# Reshaping a nanobody against a Pseudorhodobacter DUF6455 protein

The target is a DUF6455 domain-containing protein from Pseudorhodobacter.

Target sequence: MTNTAPCPTTTKLLSELTEKLGLPLPEMVGRGLIPAKVAAQMEQNCSACPNPAKCQSYLAAQSGKLDAPPHFCVNTRLLTFLSKTLPKAP

Starting nanobody, numbered sequentially along the chain: QVQLQESGGGLEQPGGSLRLSCATSGVFIIILVEGWYRQAPGKQRELVATFALYGRTEYADFVEGRFTISRDNAKNTVYLQMNGLRPEDTAVYYCHAYIADLARLTYENYWGQGTQVTVSS

Backbone model:
Amino acid sequence: MTNTAPCPTTTKLLSELTEKLGLPLPEMVGRGLIPAKVAAQMEQNCSACPNPAKCQSYLAAQSGKLDAPPHFCVNTRLLTFLSKTLPKAP
Amino acid sequence: QVQLQESGGGLEQPGGSLRLSCATSGVFIIILVEGWYRQAPGKQRELVATFALYGRTEYADFVEGRFTISRDNAKNTVYLQMNGLRPEDTAVYYCHAYIADLARLTYENYWGQGTQVTVSS
């Protein structure tokens, strides 16, 4: 069993983070704004994240939108680039 | 590797129509701006039309409502519908794309090889 199955916790954390960044992944992929393979890569990166609990605590402390991803996120460079590249959702 | 492939050029009569196509290949990219430029013999390459990912379509003044740019997102293909063709529209038409490369986290410009449009006098 070598498959990387989606982890509900890290998938939920990625969805919440990207929603707060104004880049809701399911919507952005469905609209053709973010390639499906890129979203899949971000999920894989999150599933291998060494500290999802830190992400969970960070997001629980946030009340509203984020301007930038937290620096500890395994996807921080890609999310920062996407935030600069794409208009954020309202 | 990103590649742009134009098609749809050819010979037309004045007042005729042509539809140019430009298919963009690549998997870890976001296409930010696409457009068409043209270059007639002895002239500089000039903008014809652009289509931006987030909304603004722009046309050169000489288009005068005769050309329409559009995009099929499923095919990663941009089109230029050219109506009311005139002899002065004779040129090589080039597809252009401004692309975010998500593997390198960079922005790059790409050009097609060009397609000839000829409108008889």
């Amino acid at each position: 069993m070598t498959n990387t199955a989606p982890c509900p916790t890290t998938t939920k954390l990625l969805s919440e983070l990207t929603e707060k960044l104004g880049l809701p992944l399911p919507e952005m992929v469905g609209r053709g704004l973010i390639p499906a393979k890129v979203a899949a890569q971000m999920e894989q990166n999150c599933s291998a994240c060494p500290n999802p609990a830190k992400c969970q605590s960070y997001l629980a402390a946030q009340s509203g939108k984020l301007d930038a991803p937290p620096h500890f996120c395994v996807n921080t460079r890609l999310l920062t680039f996407l935030s600069k590249t794409l208009p954020k959702a309202p | 590797q990103v590649q742009l492939q134009e098609s749809g050029g050819g010979l037309e009569q004045p007042g005729g129509s042509l539809r140019l196509s430009c298919a963009t290949s690549g998997v870890f990219i976001i296409i930010l701006v696409e457009g068409w430029y043209r270059q007639a013999p002895g002239k500089q390459r000039e903008l014809v039309a652009t289509f931006a990912l987030y909304g603004r379509t722009e046309y050169a003044d000489f288009v005068e409502g005769r050309f329409t740019i559009s995009r099929d997102n499923a095919k990663n293909t941009v089109y230029l519908q050219m109506n009311g063709l005139r002899p002065e529209d004779t040129a090589v038409y080039y597809c252009h794309a401004y692309i975010a490369d998500l593997a390198r986290l960079t922005y790059e410009n790409y050009w097609g090889q060009g397609t000839q449009v000829t409108v008889s006098s």

Every structure and outcome here is a computed prediction, and none has been tested in the lab.

## The CDR3 and CDR2 loops

The first step makes two changes in the binder's CDR3, T106K and Y107K, and together they are predicted to boost binding. Position 106 only grazes the target's F81, before and after. Y107 lay against the target's F81 and T85 and hydrogen-bonded to T85. The lysine loses that bond but touches both residues, as the long hydrocarbon stem of its side chain allows. Meanwhile, the binder's Y54 gains a hydrogen bond to the backbone of target P87. That may contribute, though neither lysine can be credited separately. This design becomes the incumbent.

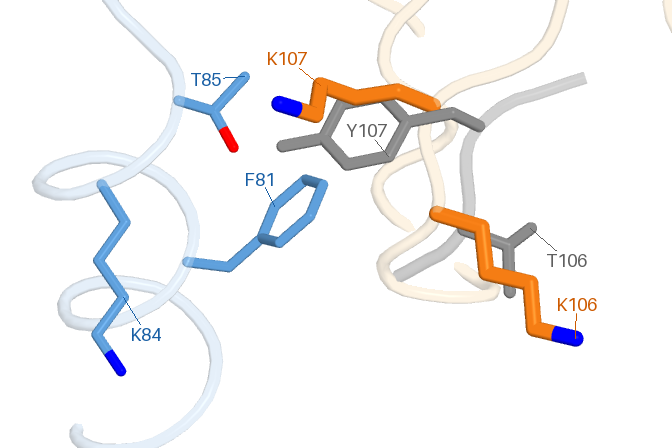
T106K and Y107K beside the target's F81, K84 and T85, with old side chains in gray, new ones in orange and target residues in blue. Here and below, any dashes link polar atoms that lie close in one sampled model; the text goes by what most predictions agree on, which may be fewer bonds.

Next come L53V and Y54A in CDR2, which leave predicted binding about where it was. Valine keeps the leucine's contact with target L33 but lets go of P87. The tyrosine had stretched across the target's L33 and its tail from P87 to P90, whereas alanine merely brushes L33 and loses the backbone hydrogen bond. The contacts do not explain why so much can go at no apparent cost. The incumbent stays.

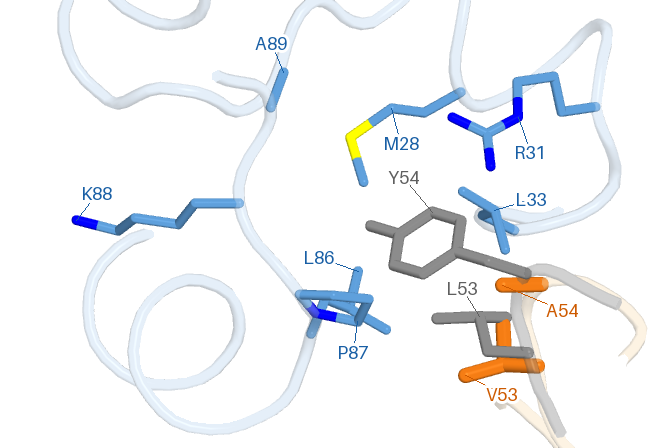
L53V and Y54A near the target's L33 and the stretch from L86 to A89.

With L105V and K107Y in CDR3, the design is far less likely to bind, by the model. L105 had rested on R77, L78 and F81 of a target helix, and K107 on F81 and T85. The variant has no reliable placement on the target, so there are no new contacts to compare. Since the starting design accommodated a tyrosine at 107, suspicion falls on the shorter, beta-branched valine, but the pair is not tested separately. Both are discarded.

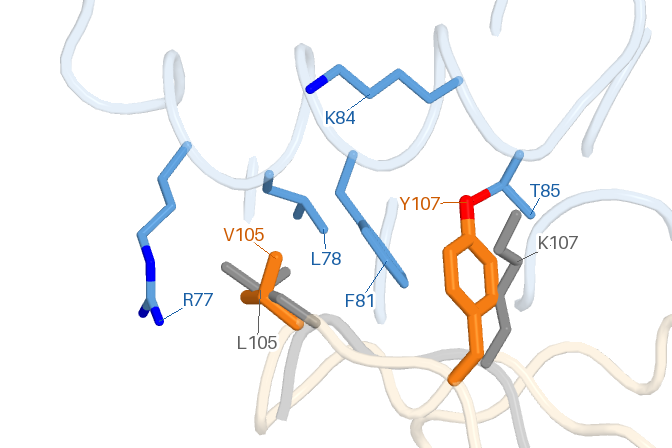
L105V and K107Y with the target's R77, L78, F81, K84 and T85.

## CDR1 beside the target's T85 and L86

The following step combines L32P and E34M, and the modelled interaction gets weaker. The binder's L32 sat against target T85, which proline hardly reaches, and its L105 also loses touch with target L78. Neither glutamate nor methionine at 34 makes a lasting contact. Proline's short side chain and constrained backbone are plausible causes, though methionine could act indirectly through the nanobody's own structure. The incumbent is unchanged.

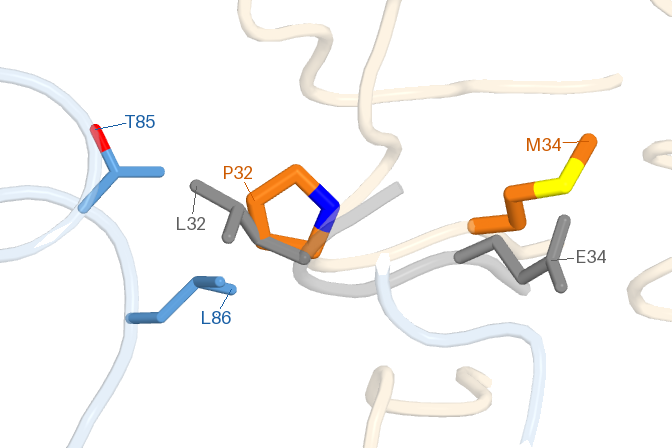
L32P and E34M shown with the target's T85 and L86.

I30F, a single change in CDR1, is expected to reduce affinity sharply. The isoleucine nestles against the target's I34 and L86, and phenylalanine keeps both while adding L33. Touching more of the target evidently need not mean fitting it better. The contacts do not account for the drop, but a broad, rigid ring may be too bulky for this hydrophobic spot. Isoleucine stays.

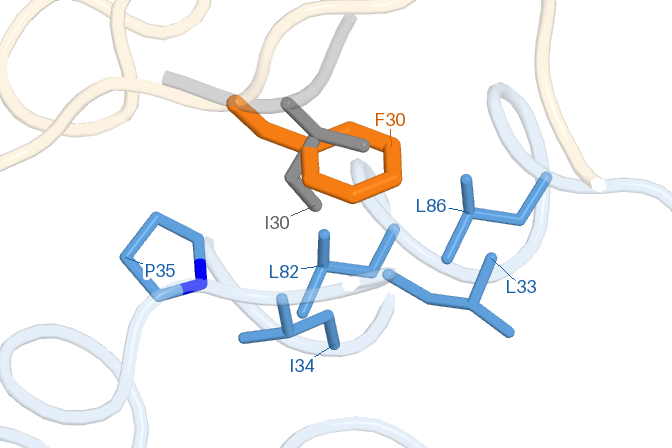
I30F among the target's L33, I34, P35, L82 and L86.

## CDR3 along the F81 helix, and position 32

Changing D101L and L102P together is predicted to be very harmful. Position 101 just skims target F81 with either side chain. L102, however, had filled a hydrophobic patch formed by the target's V38, L78, F81 and L82. Proline loses L82 and keeps only glancing contact with the rest. Poorer coverage of that patch is a reasonable explanation, although losing the aspartate may matter as well. Neither change is kept.

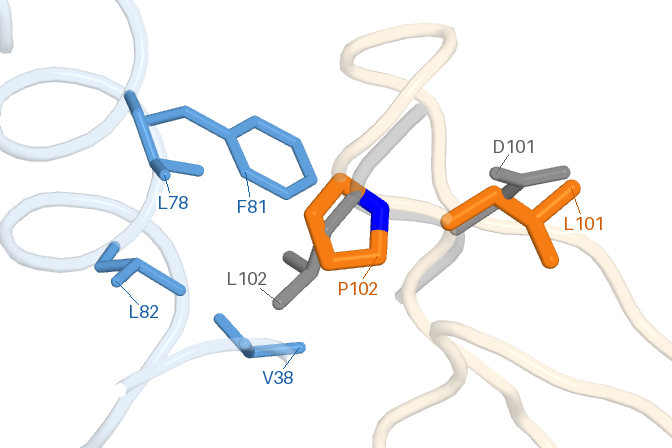
D101L and L102P at the target's V38, L78, F81 and L82.

D101G on its own makes binding much less likely, by the model. The aspartate hardly meets target F81, yet with glycine in its place no dependable complex emerges. Direct contacts cannot explain this. Perhaps D101 helps hold CDR3 in a shape that presents L102 and L105 to the target, a job that neither flexible glycine nor nonpolar leucine would do in the same way. The incumbent keeps its aspartate.

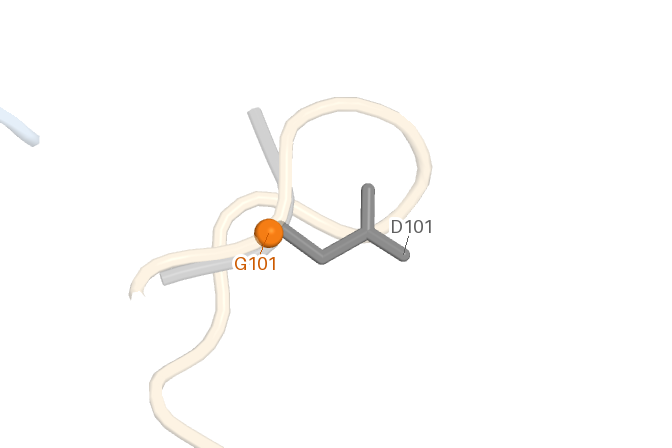
D101G, with no target residue near enough to be drawn.

L32V in CDR1 comes paired with L105N in CDR3, and the modelled interaction gets far weaker. Valine gives up the leucine's contact with target T85 and only brushes L86 and P87. Asparagine retains target F81 but loses R77 and L78, and a small polar amide is a poor chemical match for that largely nonpolar surface. The binder's L53 picks up target L86 without rescuing the design. Either change could be responsible, and both are dropped.

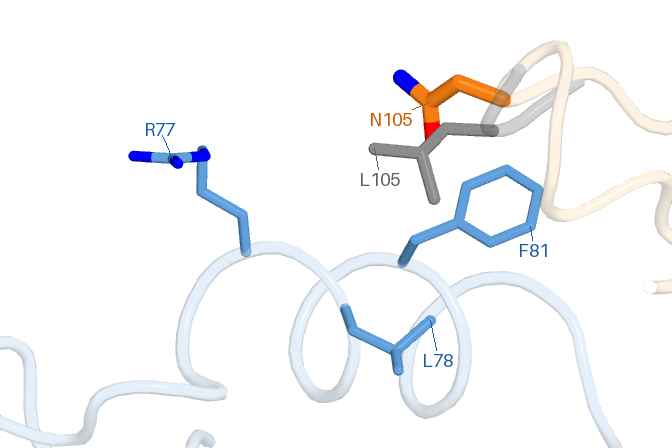
L105N facing the target's R77, L78 and F81.

At the same two positions, L32W and L105P are predicted to diminish binding severely. The incumbent's leucines meet target T85 and the patch at R77, L78 and F81, respectively, but the variant cannot be positioned with any certainty. Tryptophan may crowd its site, and proline may distort CDR3, with no way to divide the blame. Both leucines remain.

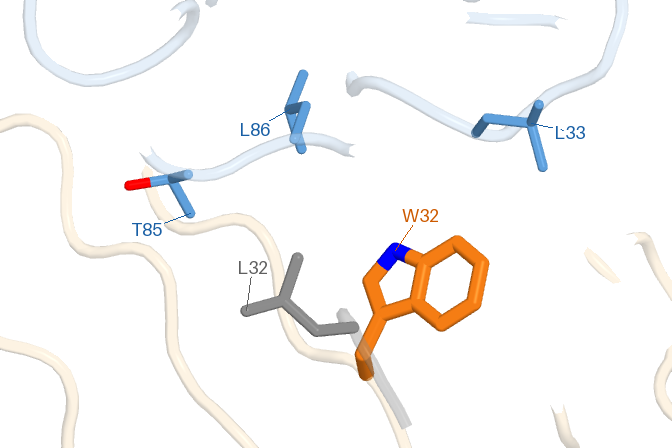
L32W near the target's L33, T85 and L86, with the variant laid onto the earlier design's pose.

## CDR2 and the neighboring loops

L53F, in CDR2, is expected to enhance affinity. Leucine touched the target's L33 and P87, and phenylalanine holds those while extending to M28 and L86. Next door, the binder's Y54 adds a hydrogen bond to the backbone of target A89. The ring seems to fill a broad nonpolar surface that leucine, and valine earlier, cover only in part. Unlike position 30, this site appears to have room for it. The F53 design takes over as the incumbent.

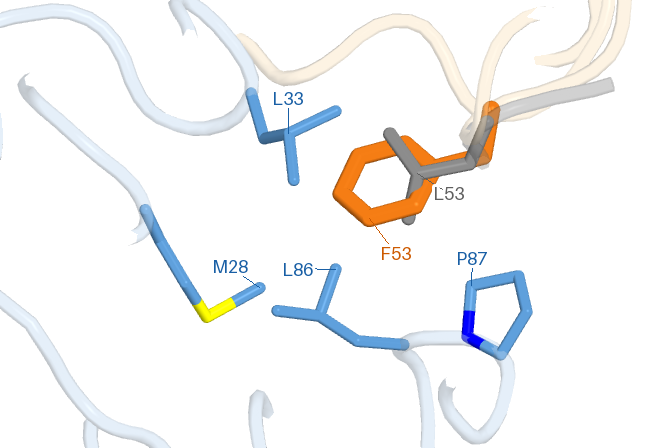
L53F with the target's M28, L33, L86 and P87.

Back in CDR3, L102I is predicted to be harmless but no help. Isoleucine still lies on the target's V38, L78 and F81, though it misses L82. Elsewhere, the binder's F28 loses target Q41, and its N73 gains a hydrogen bond to the backbone of target R31. The patch seems to accept either of these equally sized hydrophobic residues, where proline covered it poorly. With nothing gained, leucine is retained.

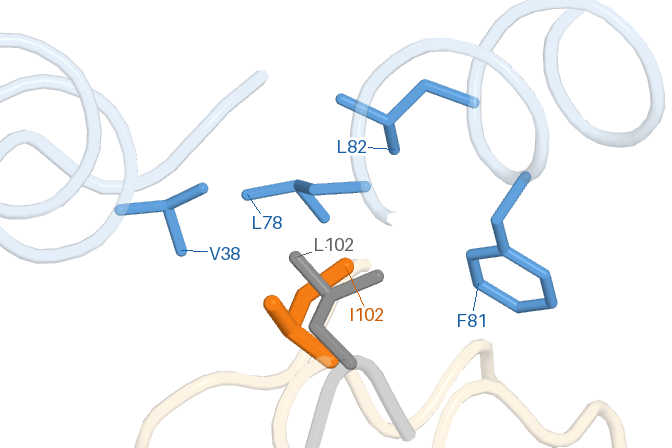
L102I against the target's V38, L78, F81 and L82.

Combining E58K in CDR2 with L102I again has little effect on expected affinity. The isoleucine repeats its pattern, keeping target V38, L78 and F81 without L82. Position 58 has no persistent contact with the target as either glutamate or lysine, which may be why reversing its charge goes unnoticed. The incumbent holds.

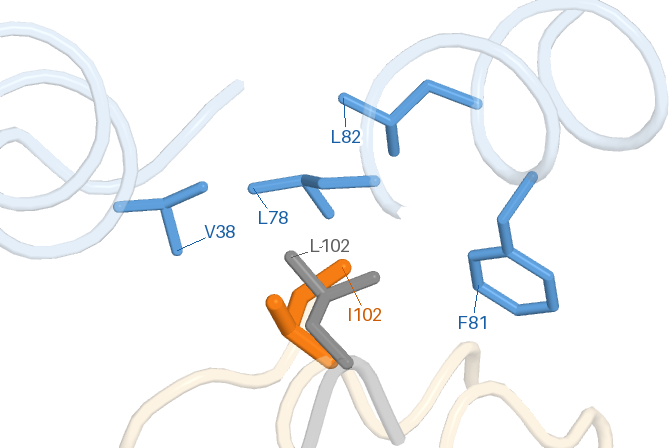
L102I and the target's V38, L78, F81 and L82, in the variant that also carries E58K.

With L32Y in CDR1 and Y54L in CDR2, predicted binding falls steeply. The new tyrosine at 32 keeps target T85 and adds L86. At 54, the old tyrosine lay along the target's L33 and P87 to P90, hydrogen-bonding to the backbone at P87 and A89. Leucine cannot make those side-chain bonds and only skims R31, L33, P87 and K88. That loss is an incomplete explanation, since alanine at 54 was tolerated earlier alongside V53. The pair is set aside.

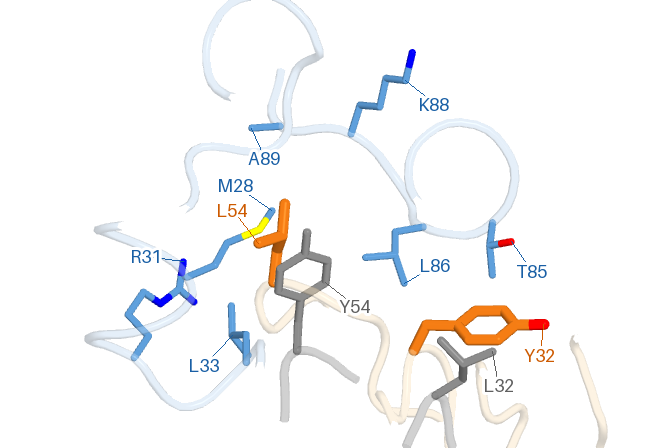
L32Y and Y54L near the target's R31, L33, T85, L86, K88 and A89.

Taken alone, L32Y is predicted to diminish binding. Where leucine simply leaned on target T85, tyrosine hydrogen-bonds to it and reaches L86 and P87, and the binder's N73 bonds to the backbone of target R31. But in CDR3, L102 loses target L82 and K107 loses target F81, so a local gain may come at the expense of the overall fit. The decline is smaller than in the previous step, suggesting that Y54L adds harm of its own in this setting. L32 stays.

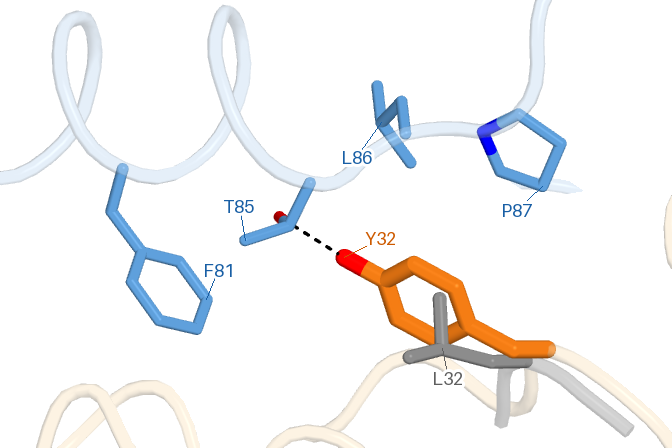
L32Y beside the target's F81, T85, L86 and P87.

## Position 58 and the near end of CDR1

E58K by itself leaves the modelled interaction essentially as strong as before. As when it was paired with L102I, neither the acidic nor the basic side chain settles against the target, so the charge here appears to matter little. The change is not adopted.

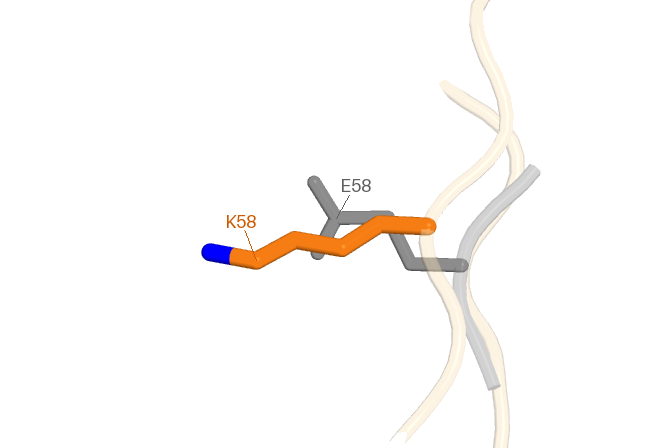
E58K, with no target residue within drawing range.

After I30V in CDR1, the design is about as likely to bind, by the model. In the current incumbent, isoleucine rests on the target's P35 and L86. The smaller valine makes only light contact with L33, I34, P35 and L86, while the binder's N73 hydrogen-bonds to the backbone of target R31. Set beside I30F, this suggests the site tolerates a little empty space better than extra bulk. The incumbent keeps I30.

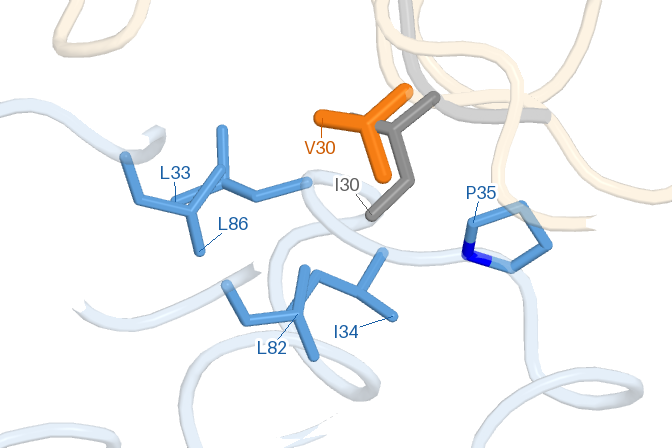
I30V among the target's L33, I34, P35, L82 and L86.

V27R, also in CDR1, is predicted to be neutral. Valine and arginine both just graze target K37, and the added positive charge near that lysine brings no evident penalty, perhaps because the position is peripheral. The binder's N73 gains its bond to the backbone of target R31, while L105 loses target L78. Valine is kept.

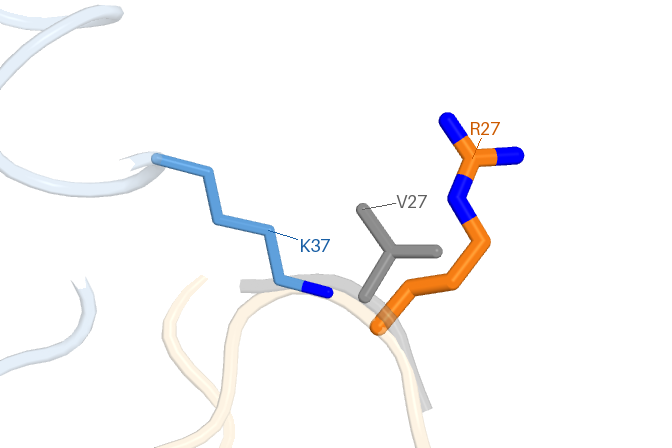
V27R next to the target's K37.

The paired changes V27L and I29V are expected to leave affinity much the same. Position 27 still brushes target K37, position 29 still brushes target P35, and the binder's L105 again slips off target L78. These conservative swaps probably involve too little of the target's surface to matter, and the incumbent stands.

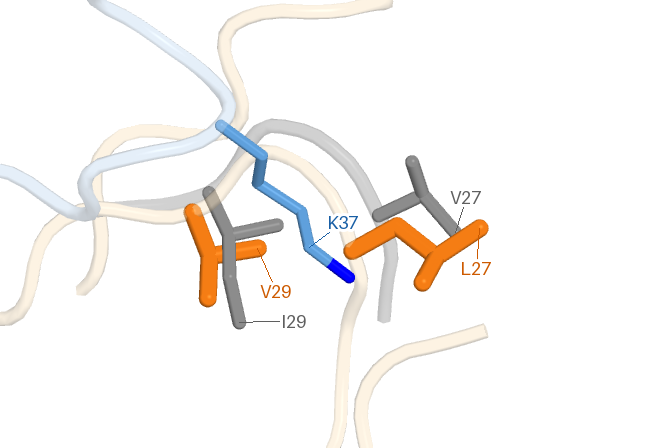
V27L and I29V shown with the target's K37.

## What the target wants from a binder

The best design overall carries T106K, Y107K and L53F. By the model, it is far more likely to bind than the starting nanobody, and its interface is predicted with confidence.

Final sequence: QVQLQESGGGLEQPGGSLRLSCATSGVFIIILVEGWYRQAPGKQRELVATFAFYGRTEYADFVEGRFTISRDNAKNTVYLQMNGLRPEDTAVYYCHAYIADLARLKKENYWGQGTQVTVSS

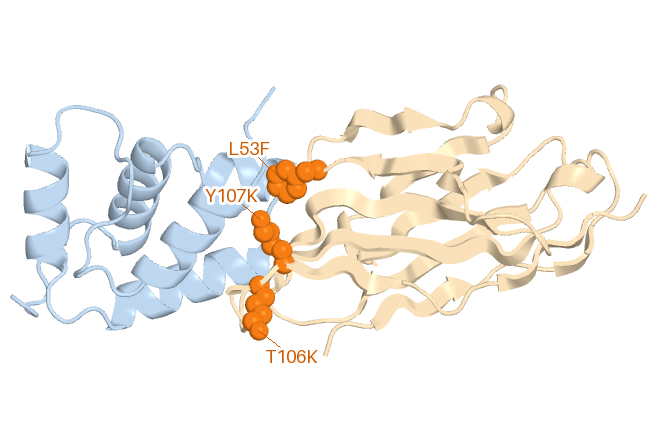
The whole final complex, with the target in pale blue, the binder in pale orange and side chains that differ from the start as orange spheres.

The predictions favor a largely hydrophobic interface with side chains sized to each site. In CDR3, A100, L102, L105 and K107 gather around the target's F81. Position 102 suits leucine or isoleucine, reaching toward target V38 and L78. Leucine is the safest choice at 105, although its replacements all came with other changes. The lysines at 106 and 107 are favored as a pair, and D101 is worth preserving despite its slight contact.

In CDR2, the predictions favor an aromatic ring at 53 to span the target's M28, L33, L86 and P87. With that ring in place, tyrosine is preferred at 54, where it follows the target's tail and bonds to its backbone.

In CDR1, F28 lies against the target's K37, V38 and Q41, but no alternative is tested. Position 30 suits isoleucine or valine near target L86, and leucine fares best at 32, against target T85. Positions 27, 29 and 58 tolerate the changes tried.

The choices to avoid are phenylalanine at 30, tyrosine at 32 and glycine at 101. More tentatively, because they were only tried in pairs, the predictions also disfavor prolines at 32, 102 and 105, valine or tryptophan at 32, and shorter or polar residues at 105.